How does a small protein hold on to a row of helices in water? The site considered here mixes oily side chains with charged and polar ones, so a partner has to fit against the first kind while paying for any water it strips from the second. The target is protein GrpE from Candidatus Uhrbacteria, possibly just one domain of it, and its partner is a minibinder of 69 residues. Every structure and binding outcome here comes from computation, with nothing measured.

The target sequence is: MTDANDEVVSDGTVNDEGAGSAVNGGRPTLEEQNAEYLAGWKRALADYENLQKRNSEARDDDRRRVRINMAQELLPVVDNFDQAIKFAPTEVPDNLKSWFAGIQHIARQFEEVLKSLGVEPIKAVGEAFNPNIHESGGSKFDESKPEHEVIEELIKGWKLGEIVLRPSKVIVNEK

The starting binder is: SDLLESLLRLARRLRRVRDDDDDDDGLSDDFIERIRNPIGPFVEEIMERFDDSGDPEARRLIRRIMRLL

Predicted starting complex, target first:
């Protein structure tokens, strides 16, 4: 079935040699129209694929932000467990031994959660002070160590890959 | 104590994430459970000690945490 848009056969050139005349200011040939539609189709597919890629990247970024925020909310809990363990009596009374063991067990579980997220402690003592990952909490002078070396860690720092969740609070050697 | 208050704050956050029907937050159920799992056993142990110690503020915080879990 043909929609002879023009039954005009008046010029076996019905726009014909001039039929390719869409390029030359006339009506496009069927072949030229098909090429145009194919190009449009390919462009639409490329646009769709690019949109899907951008959406996937945005979702990955959002998931990363949510994980980072959750890890940062865990840090006060880990700090408080560390404090409870650090300031425990040297000898724990017998009636509290299982409770203290439970504290240590839970502290390890929270640290394993951090590790499972890829969150690692920042290396501090023995490293050169780096303001991107360390925060100075003071200085001391130790003649036996290099200037600007971290000589003491006051509060643990944590990182996720290259992202610093919290810098280590440290004492730096200053001469 | 600061530890119980930190846990309460965390439990509230975990509850909010669980109640959120928007799966775009990027937290899987497995991830949430890894964070939540240590809290229950810890609070239960404190609750056992609480019967002996009688600290009312700790008791109140523990009850609030348990309701959120």
């Amino acid at each position: 079935m043909t929609d002879a848009n023009d039954e005009v056969v008046s010029d076996g050139t019905v726009n014909d040699e001039g039929a390719g005349s869409a390029v030359n200011g006339g009506r496009p040939t069927l072949e030229e129209q098909n090429a145009e539609y194919l190009a449009g189709w390919k462009r639409a597919l490329a646009d769709y694929e690019n949109l899907q890629k951008r959406n996937s990247e945005a979702r990955d970024d959002d998931r990363r932000r949510v994980r980072i925020n959750m890890a940062q909310e865990l840090l006060p809990v880990v700090d408080n467990f560390d404090q409870a363990i650090k300031f425990a009596p040297t000898e724990v009374p017998d009636n509290l031994k299982s409770w203290f063991a439970g504290i240590q067990h839970i502290a390890r579980q929270f640290e394993e959660v951090l590790k499972s997220l890829g969150v690692e402690p920042i290396k501090a003592v023995g490293e050169a002070f780096n303001p991107n990952i360390h925060e100075s909490g003071g200085s001391k002078f130790d003649e036996s160590k290099p200037e600007h070396e971290v000589i003491e860690e006051l509060i643990k720092g944590w990182k996720l890959g290259e992202i610093v969740l919290r810098p280590s609070k440290v004492i730096v050697n200053e001469k | 104590s600061d530890l119980l208050e930190s846990l309460l704050r965390l439990a509230r956050r975990l509850r909010r994430v669980r109640d959120d029907d928007d799966d775009d937050d990027g937290l899987s159920d497995d991830f949430i459970e890894r964070i939540r799992n240590p809290i229950g056993p810890f609070v239960e142990e404190i609750m056992e000690r609480f019967d002996d110690s009688g600290d009312p503020e700790a008791r109140r915080l523990i009850r609030r945490i348990m309701r959120l879990l």

The binder faces GrpE with two helices and the loop between them. Each candidate carries one or more replacements in the binder and is compared with the baseline, meaning the best design so far.

What happens on changing aspartate 25 to arginine in the loop and arginine 49 to tyrosine in the second helix? The candidate is predicted to bind worse. In the baseline, Asp25 only grazes the target's Arg63 and Val66, while Arg49 lies against the target's Trp99 and hydrogen bonds to its Ser98 and the backbone of its Asn95. The candidate cannot be placed reliably, so its contacts are unknown. Charge repulsion near Arg63 and lost hydrogen bonds are both plausible causes.

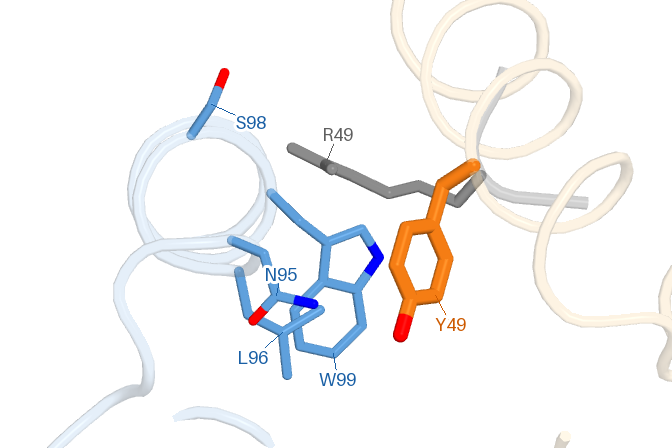
Arginine 49 to tyrosine, with the old side chain gray, the new one orange, and target residues Asn95, Leu96, Ser98 and Trp99 blue. Throughout, dashed lines are the polar contacts of just the one model drawn; the discussion ignores those that don't recur across predictions.

How about aspartate 2 to proline, at the start of the first helix, with glutamate 45 to alanine in the second? Predicted binding is much stronger, and both replacements enter the baseline. Position 2 keeps its backbone hydrogen bond to the target's Asn80. Glu45 hardly reaches the target's Ser98 and Trp99, whereas Ala45 makes a backbone hydrogen bond to Trp99. Elsewhere, the target's Phe110 gains the binder's Ile39 and loses its Leu10, while Pro38 leaves the target's Ile106 and Arg49 gives up its bond to Ser98. Proline often suits a helix's first turn, and alanine may allow a closer approach, but their contributions cannot be separated.

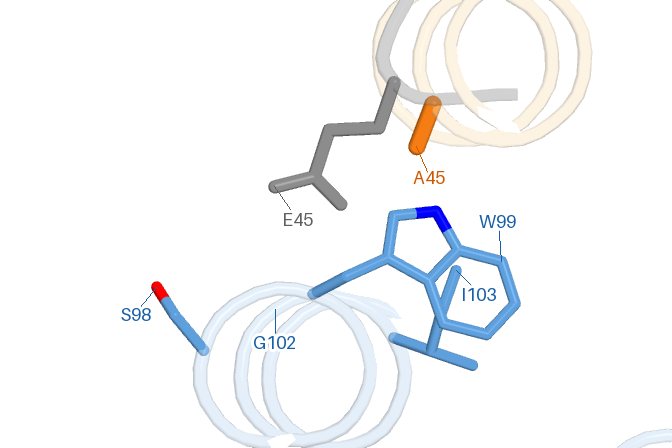
Glutamate 45 to alanine, beside target residues Ser98, Trp99, Gly102 and Ile103.

What follows from changing leucine 27 to phenylalanine and phenylalanine 50 to alanine, both in loops? The pair is computed to be highly unfavorable, with no dependable bound structure. Leu27 had rested against the target's Val66 and Met70, and Phe50 against its Trp99. A ring may crowd the first spot, or a methyl group may leave the tryptophan uncovered at the second.

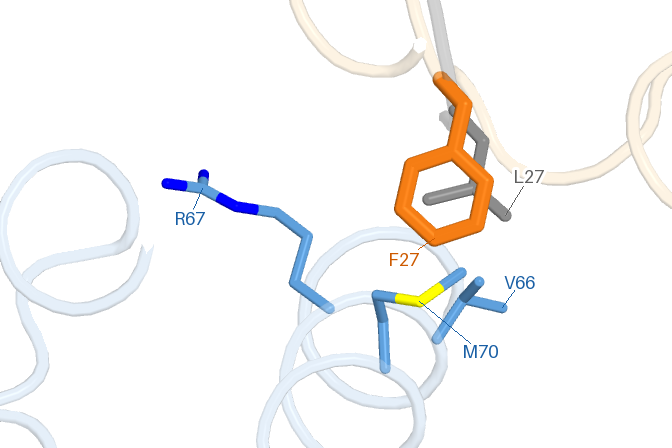
Leucine 27 to phenylalanine, near target residues Val66, Arg67 and Met70.

Does it matter if we change leucine 7 to isoleucine, its isomer, in the first helix? This is predicted to be helpful, and it is carried forward. Either side chain touches the target's Val77 and Phe110, but with isoleucine the binder's Leu10 regains its contact with Phe110. Moving the branch closer to the backbone may let these neighboring hydrophobic groups nest more snugly.

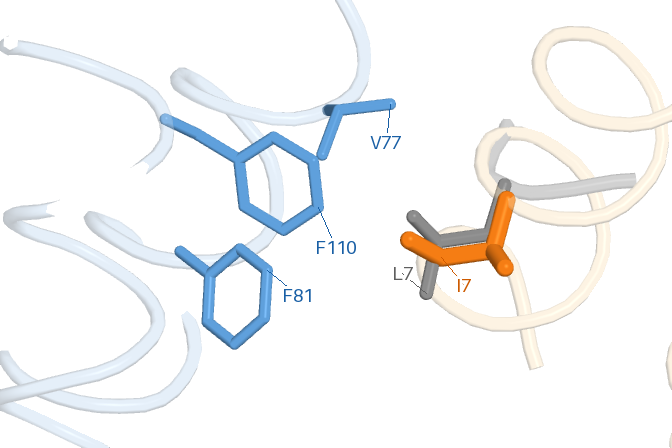
Leucine 7 to isoleucine, with target residues Val77, Phe81 and Phe110.

Farther along that helix, what comes of leucine 10 to phenylalanine together with valine 17 to arginine? Predicted binding is much weaker, and the binder's position becomes uncertain. Leu10 had sat among the target's Leu74, Val77 and Phe110, while Val17 only brushed its Met70. A rigid ring might not fit that cluster, though a new charge near the methionine could also be responsible.

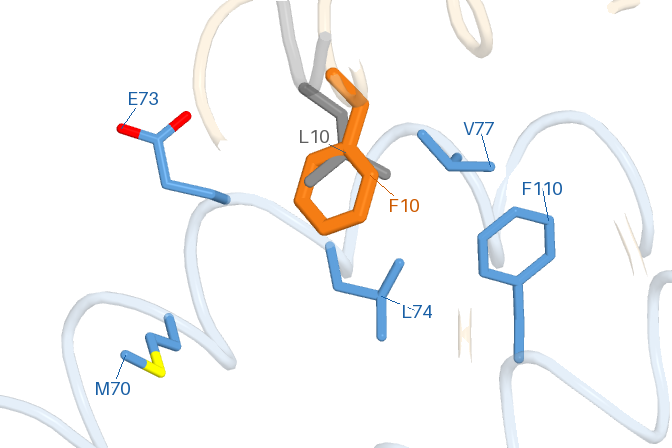
Leucine 10 to phenylalanine, among target residues Met70, Glu73, Leu74, Val77 and Phe110.

What would you expect from isoleucine 35 to aspartate, in the second helix? It is predicted to be very harmful. Ile35 lies against the target's Met70 and Val113, and with aspartate no convincing complex emerges. The likely reason is that a carboxylate must shed water to enter this nonpolar patch and finds nothing there to pair with.

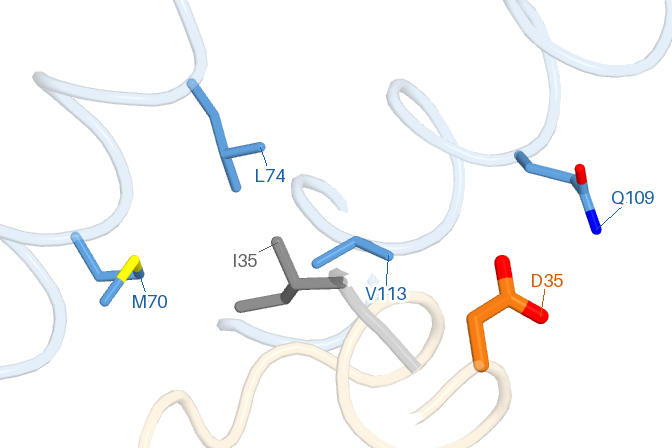
Isoleucine 35 to aspartate, overlaid on the baseline pose near target residues Met70, Leu74, Gln109 and Val113.

Back in the loop, how does aspartate 25 to serine fare? The candidate is predicted to bind worse. Both residues merely skim the target's Val66, so the contacts do not explain the difference. One possibility is that the negative charge is drawn, over a distance, to nearby arginines on the target.

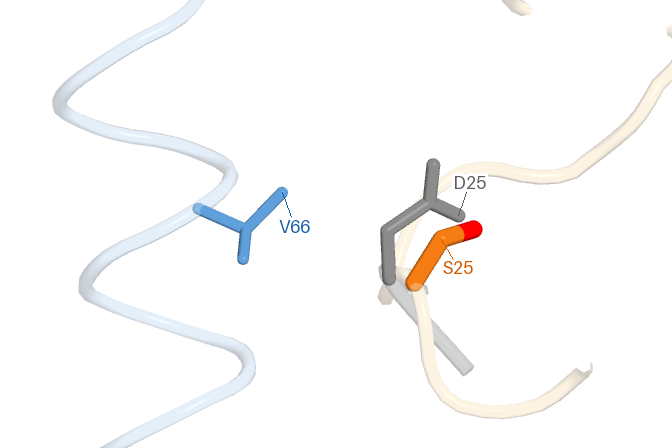
Aspartate 25 to serine, next to the target's Val66.

What if we combine proline 2 to arginine, leucine 3 to phenylalanine, isoleucine 7 to leucine and leucine 27 to isoleucine? The set is computed to be strongly unfavorable and yields no trustworthy pose. In the baseline's first helix, Pro2 bonds through its backbone to the target's Asn80, Leu3 meets its Asn80 and Phe81, and Ile7 meets its Val77 and Phe110. Leu27, in the loop, covers the target's Val66 and Met70. Restoring leucine at position 7 undoes an earlier gain, but this candidate cannot apportion the loss.

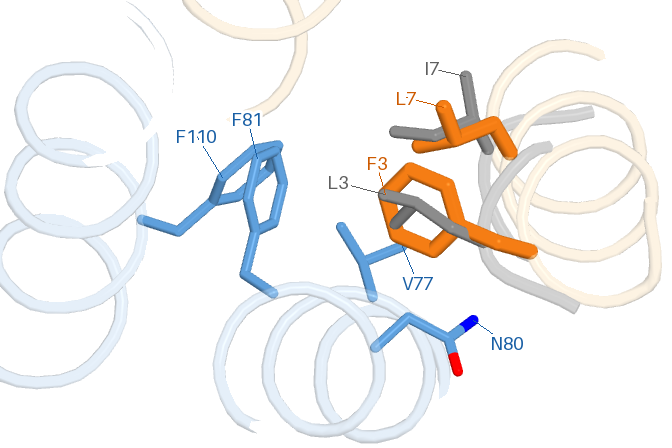
Leucine 3 to phenylalanine and isoleucine 7 to leucine, with target residues Val77, Asn80, Phe81 and Phe110.

And leucine 3 to phenylalanine on its own? Predicted binding is again much weaker. Leucine fits against the target's Asn80 and Phe81, whereas the phenylalanine version cannot be positioned with confidence. The ring is probably too bulky or too flat for this space, even with an aromatic neighbor on offer. This replacement could be enough to account for the previous result.

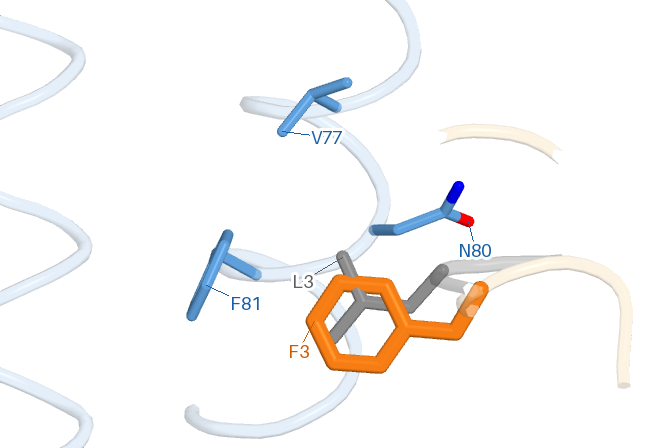
Leucine 3 to phenylalanine, facing target residues Val77, Asn80 and Phe81.

What about leucine 27 to isoleucine on its own? It is predicted to be harmless but brings no gain, so the baseline keeps leucine. Isoleucine holds the target's Val66 and lets go of its Met70. The binder's Ile35 and Pro41 pick up the target's Leu74 and Ile106, respectively, as Leu10 and Phe31 lose its Phe110 and Val113. These exchanges appear to cancel.

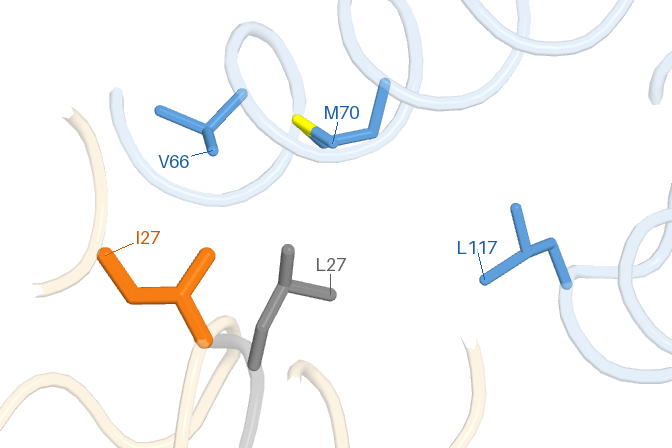
Leucine 27 to isoleucine, alongside target residues Val66, Met70 and Leu117.

How does the loop respond to aspartate 25 to glutamate? Predicted binding is essentially unchanged, and aspartate stays. A glancing contact with the target's Val66 gives way to one with its Arg63, and the binder's Arg9 gains a salt bridge to the target's Glu73. Taken with the serine and arginine candidates, this suggests that negative charge matters more at position 25 than side chain length.

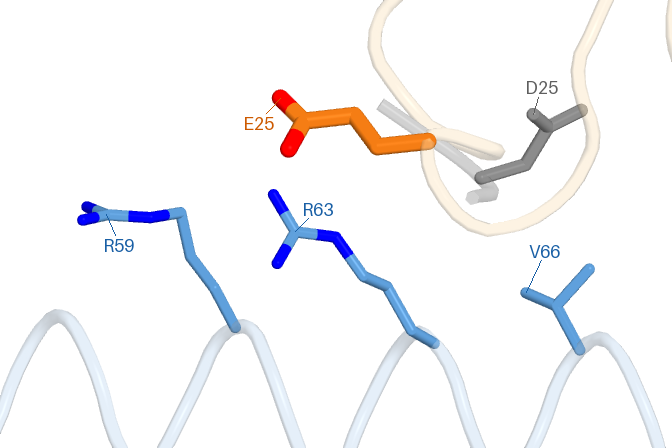
Aspartate 25 to glutamate, with target residues Arg59, Arg63 and Val66.

What is the effect of phenylalanine 42 to asparagine, in the second helix? The candidate is predicted to bind far worse, with no credible placement on the target. Phe42 spans the target's Phe81, Ile103 and Ile106. A short polar amide presumably can neither fill that space nor satisfy its hydrogen bonding groups among such oily neighbors.

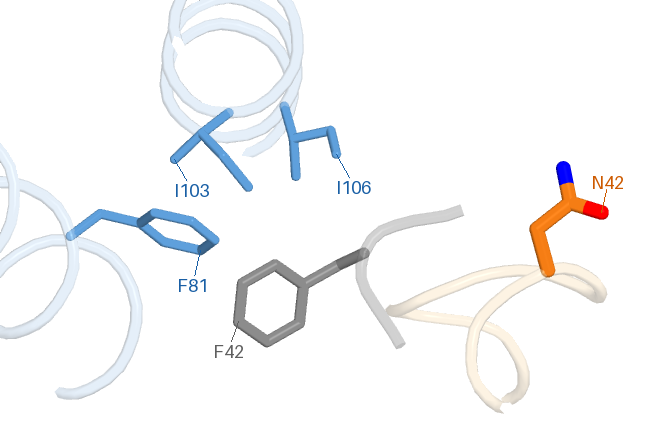
Phenylalanine 42 to asparagine, superimposed on the baseline pose by target residues Phe81, Ile103 and Ile106.

Where do we land with serine 6 to threonine, arginine 9 to phenylalanine, leucine 10 to glutamate and phenylalanine 31 to asparagine? Together they are predicted to be very harmful, and the bound arrangement is unresolved. In the first helix, Ser6 had touched the target's Pro76 and Val77 and hydrogen bonded to its Asn80, while Arg9 grazed its Glu73. Phe31, in the second, had met the target's Val113 and Leu117. Putting a charge in Leu10's place, among the target's Leu74, Val77 and Phe110, is a natural suspect, though it is not tested alone.

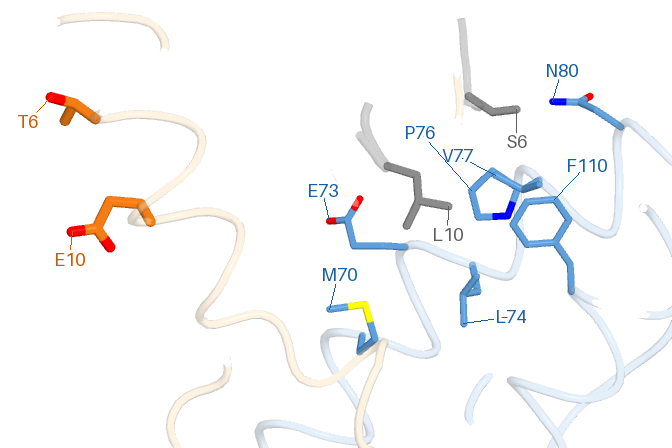
Leucine 10 to glutamate and serine 6 to threonine, laid over the baseline pose with target residues including Leu74, Val77, Asn80 and Phe110.

In and just past the second helix, what results from proline 38 to valine, alanine 45 to proline, isoleucine 46 to arginine and phenylalanine 50 to leucine? This is computed to be highly unfavorable. Val38 keeps proline's contacts with the target's Gln109 and Phe110. Arg46 leans on the target's Trp99 more than isoleucine did, but position 45 loses its backbone hydrogen bond to that tryptophan and position 50 loses touch with it. The target's Met70 also trades the binder's Leu14 and Ile35 for Phe31, and Ile39 leaves Phe110. Proline may distort the helix at 45, and leucine may be too small at 50.

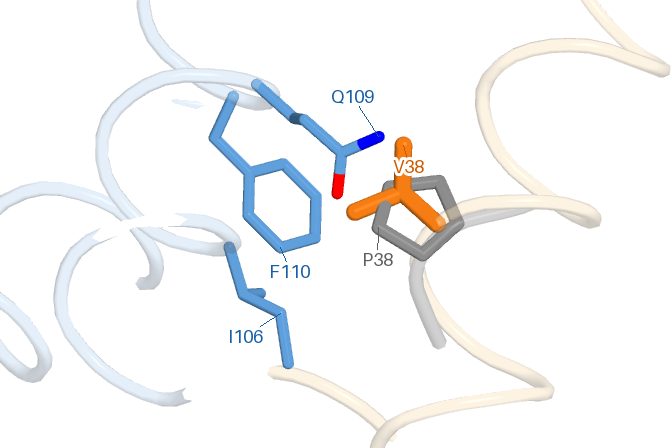
Proline 38 to valine, beside target residues Ile106, Gln109 and Phe110.

In the same helix, what results from proline 38 to leucine, proline 41 to alanine, glutamate 44 to asparagine and isoleucine 46 to methionine? The candidate is predicted to bind better and becomes the baseline. Leu38 retains the target's Gln109 and Phe110, and Ala41 settles against its Ile106, which proline scarcely reached. Position 44 still has no lasting contact, and 46 still only brushes the target's Trp99.

Elsewhere, Arg9 forms a salt bridge with the target's Glu73, Arg34 hydrogen bonds to its Gln109, and Phe31 takes over from Leu14 and Ile35 at its Met70, while Arg49 loses the target's Leu96. Removing prolines from within a helix plausibly steadies it, but no single replacement can claim the gain.

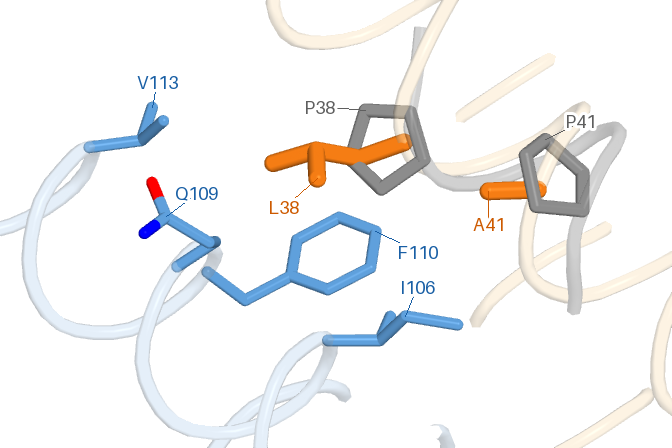
Proline 38 to leucine and proline 41 to alanine, with target residues Ile106, Gln109, Phe110 and Val113.

How would you judge leucine 3 to phenylalanine, phenylalanine 31 to tyrosine, arginine 34 to tyrosine and leucine 38 to arginine? Predicted binding is far weaker, with no reliable model of the complex. The replacements affect Phe31's seat on the target's Met70, Val113 and Leu117, Arg34's bond to its Gln109, and Leu38's contact with its Gln109 and Phe110. Yet phenylalanine at position 3, by the target's Phe81, was already very costly alone, so we learn little about the others.

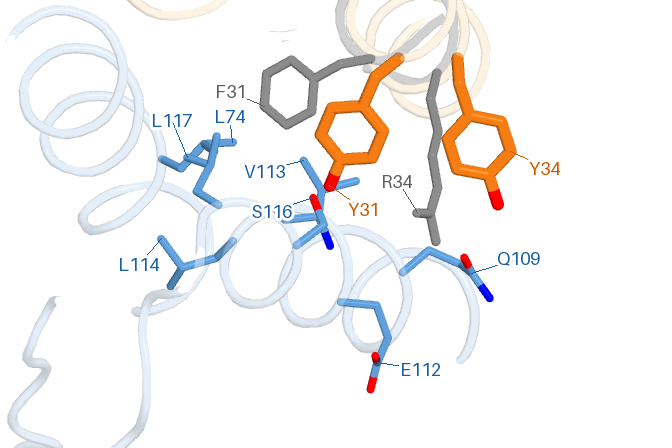
Phenylalanine 31 to tyrosine and arginine 34 to tyrosine, overlaid on the baseline pose near target residues including Gln109, Val113, Ser116 and Leu117.

What does arginine 13 to lysine do in the first helix? It is computed to be neutral and is not kept. Arginine lies along the target's Glu73, and lysine does the same while also reaching its Met70. Both offer a long, positively charged side chain beside an acid, which may be all this position needs.

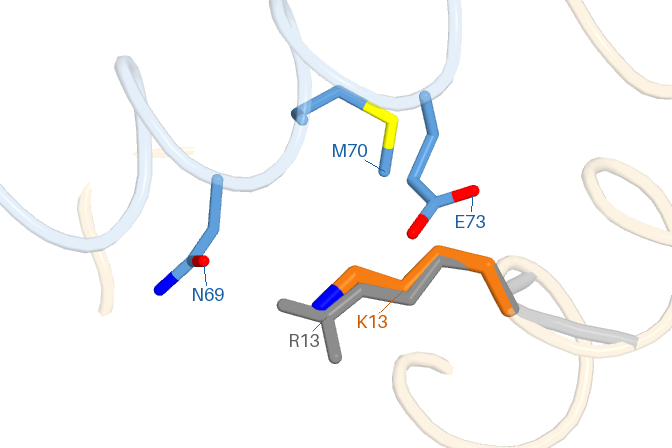
Arginine 13 to lysine, near target residues Asn69, Met70 and Glu73.

What of leucine 14 to valine in the first helix, with phenylalanine 31 to glutamine in the second? The pair is predicted to be harmless without being helpful, and the baseline stands. Gln31 gives up the ring's contacts with the target's Met70, Val113 and Leu117, but hydrogen bonds to the backbone of its Ser116. Val14 engages Met70, which leucine only grazed, and the binder's Arg13 and Ile35 join it there. The new bond and the repacking may compensate for the missing ring.

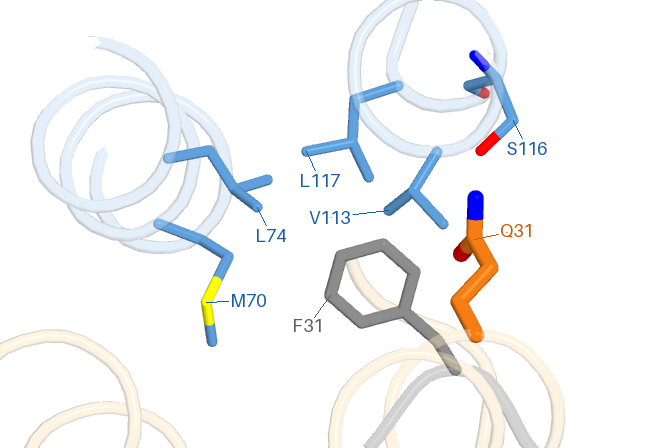
Phenylalanine 31 to glutamine, among target residues Met70, Leu74, Val113, Ser116 and Leu117.

The best design overall therefore carries aspartate 2 to proline, leucine 7 to isoleucine, proline 38 to leucine, proline 41 to alanine, glutamate 44 to asparagine, glutamate 45 to alanine and isoleucine 46 to methionine. It is predicted to bind far better than the starting binder, and its interface is modelled with confidence.

Its sequence is: SPLLESILRLARRLRRVRDDDDDDDGLSDDFIERIRNLIGAFVNAMMERFDDSGDPEARRLIRRIMRLL

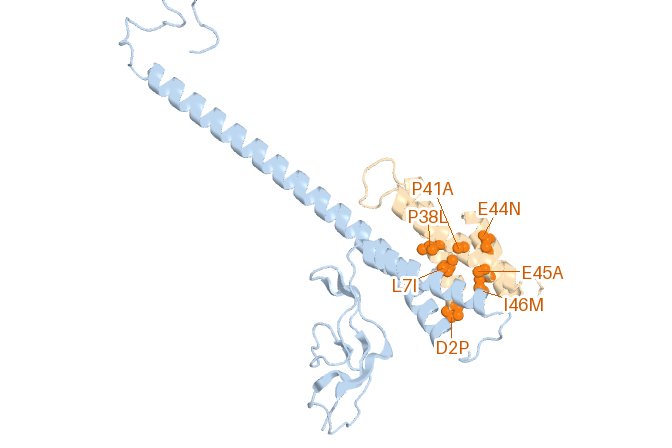
The whole final complex, with the target pale blue, the binder pale orange and the side chains that differ from the start as orange spheres.

So what does this target want from a binder? The predictions favor a closely fitted hydrophobic core. Aliphatic side chains at binder positions 3, 7 and 10, with isoleucine at 7, cover the target's Leu74, Val77, Phe81 and Phe110. In the second helix, Ile35 meets the target's Val113, and Phe42 bridges its Phe81, Ile103 and Ile106. Proline at 2, leucine at 38 and small alanines at 41 and 45 are favored too, though only as parts of combinations.

Around that core, the predictions favor an acid at binder position 25 and accept leucine or isoleucine at 27 and arginine or lysine at 13. Ser6, Arg9 and Arg34 supply modelled polar links to the target's Asn80, Glu73 and Gln109. The clearest things to avoid are phenylalanine at 3, aspartate at 35 and asparagine at 42. With less certainty, since they appear only in combinations, the predictions also disfavor a ring or an acid at 10, proline at 45 and the removal of Phe50 from beside the target's Trp99.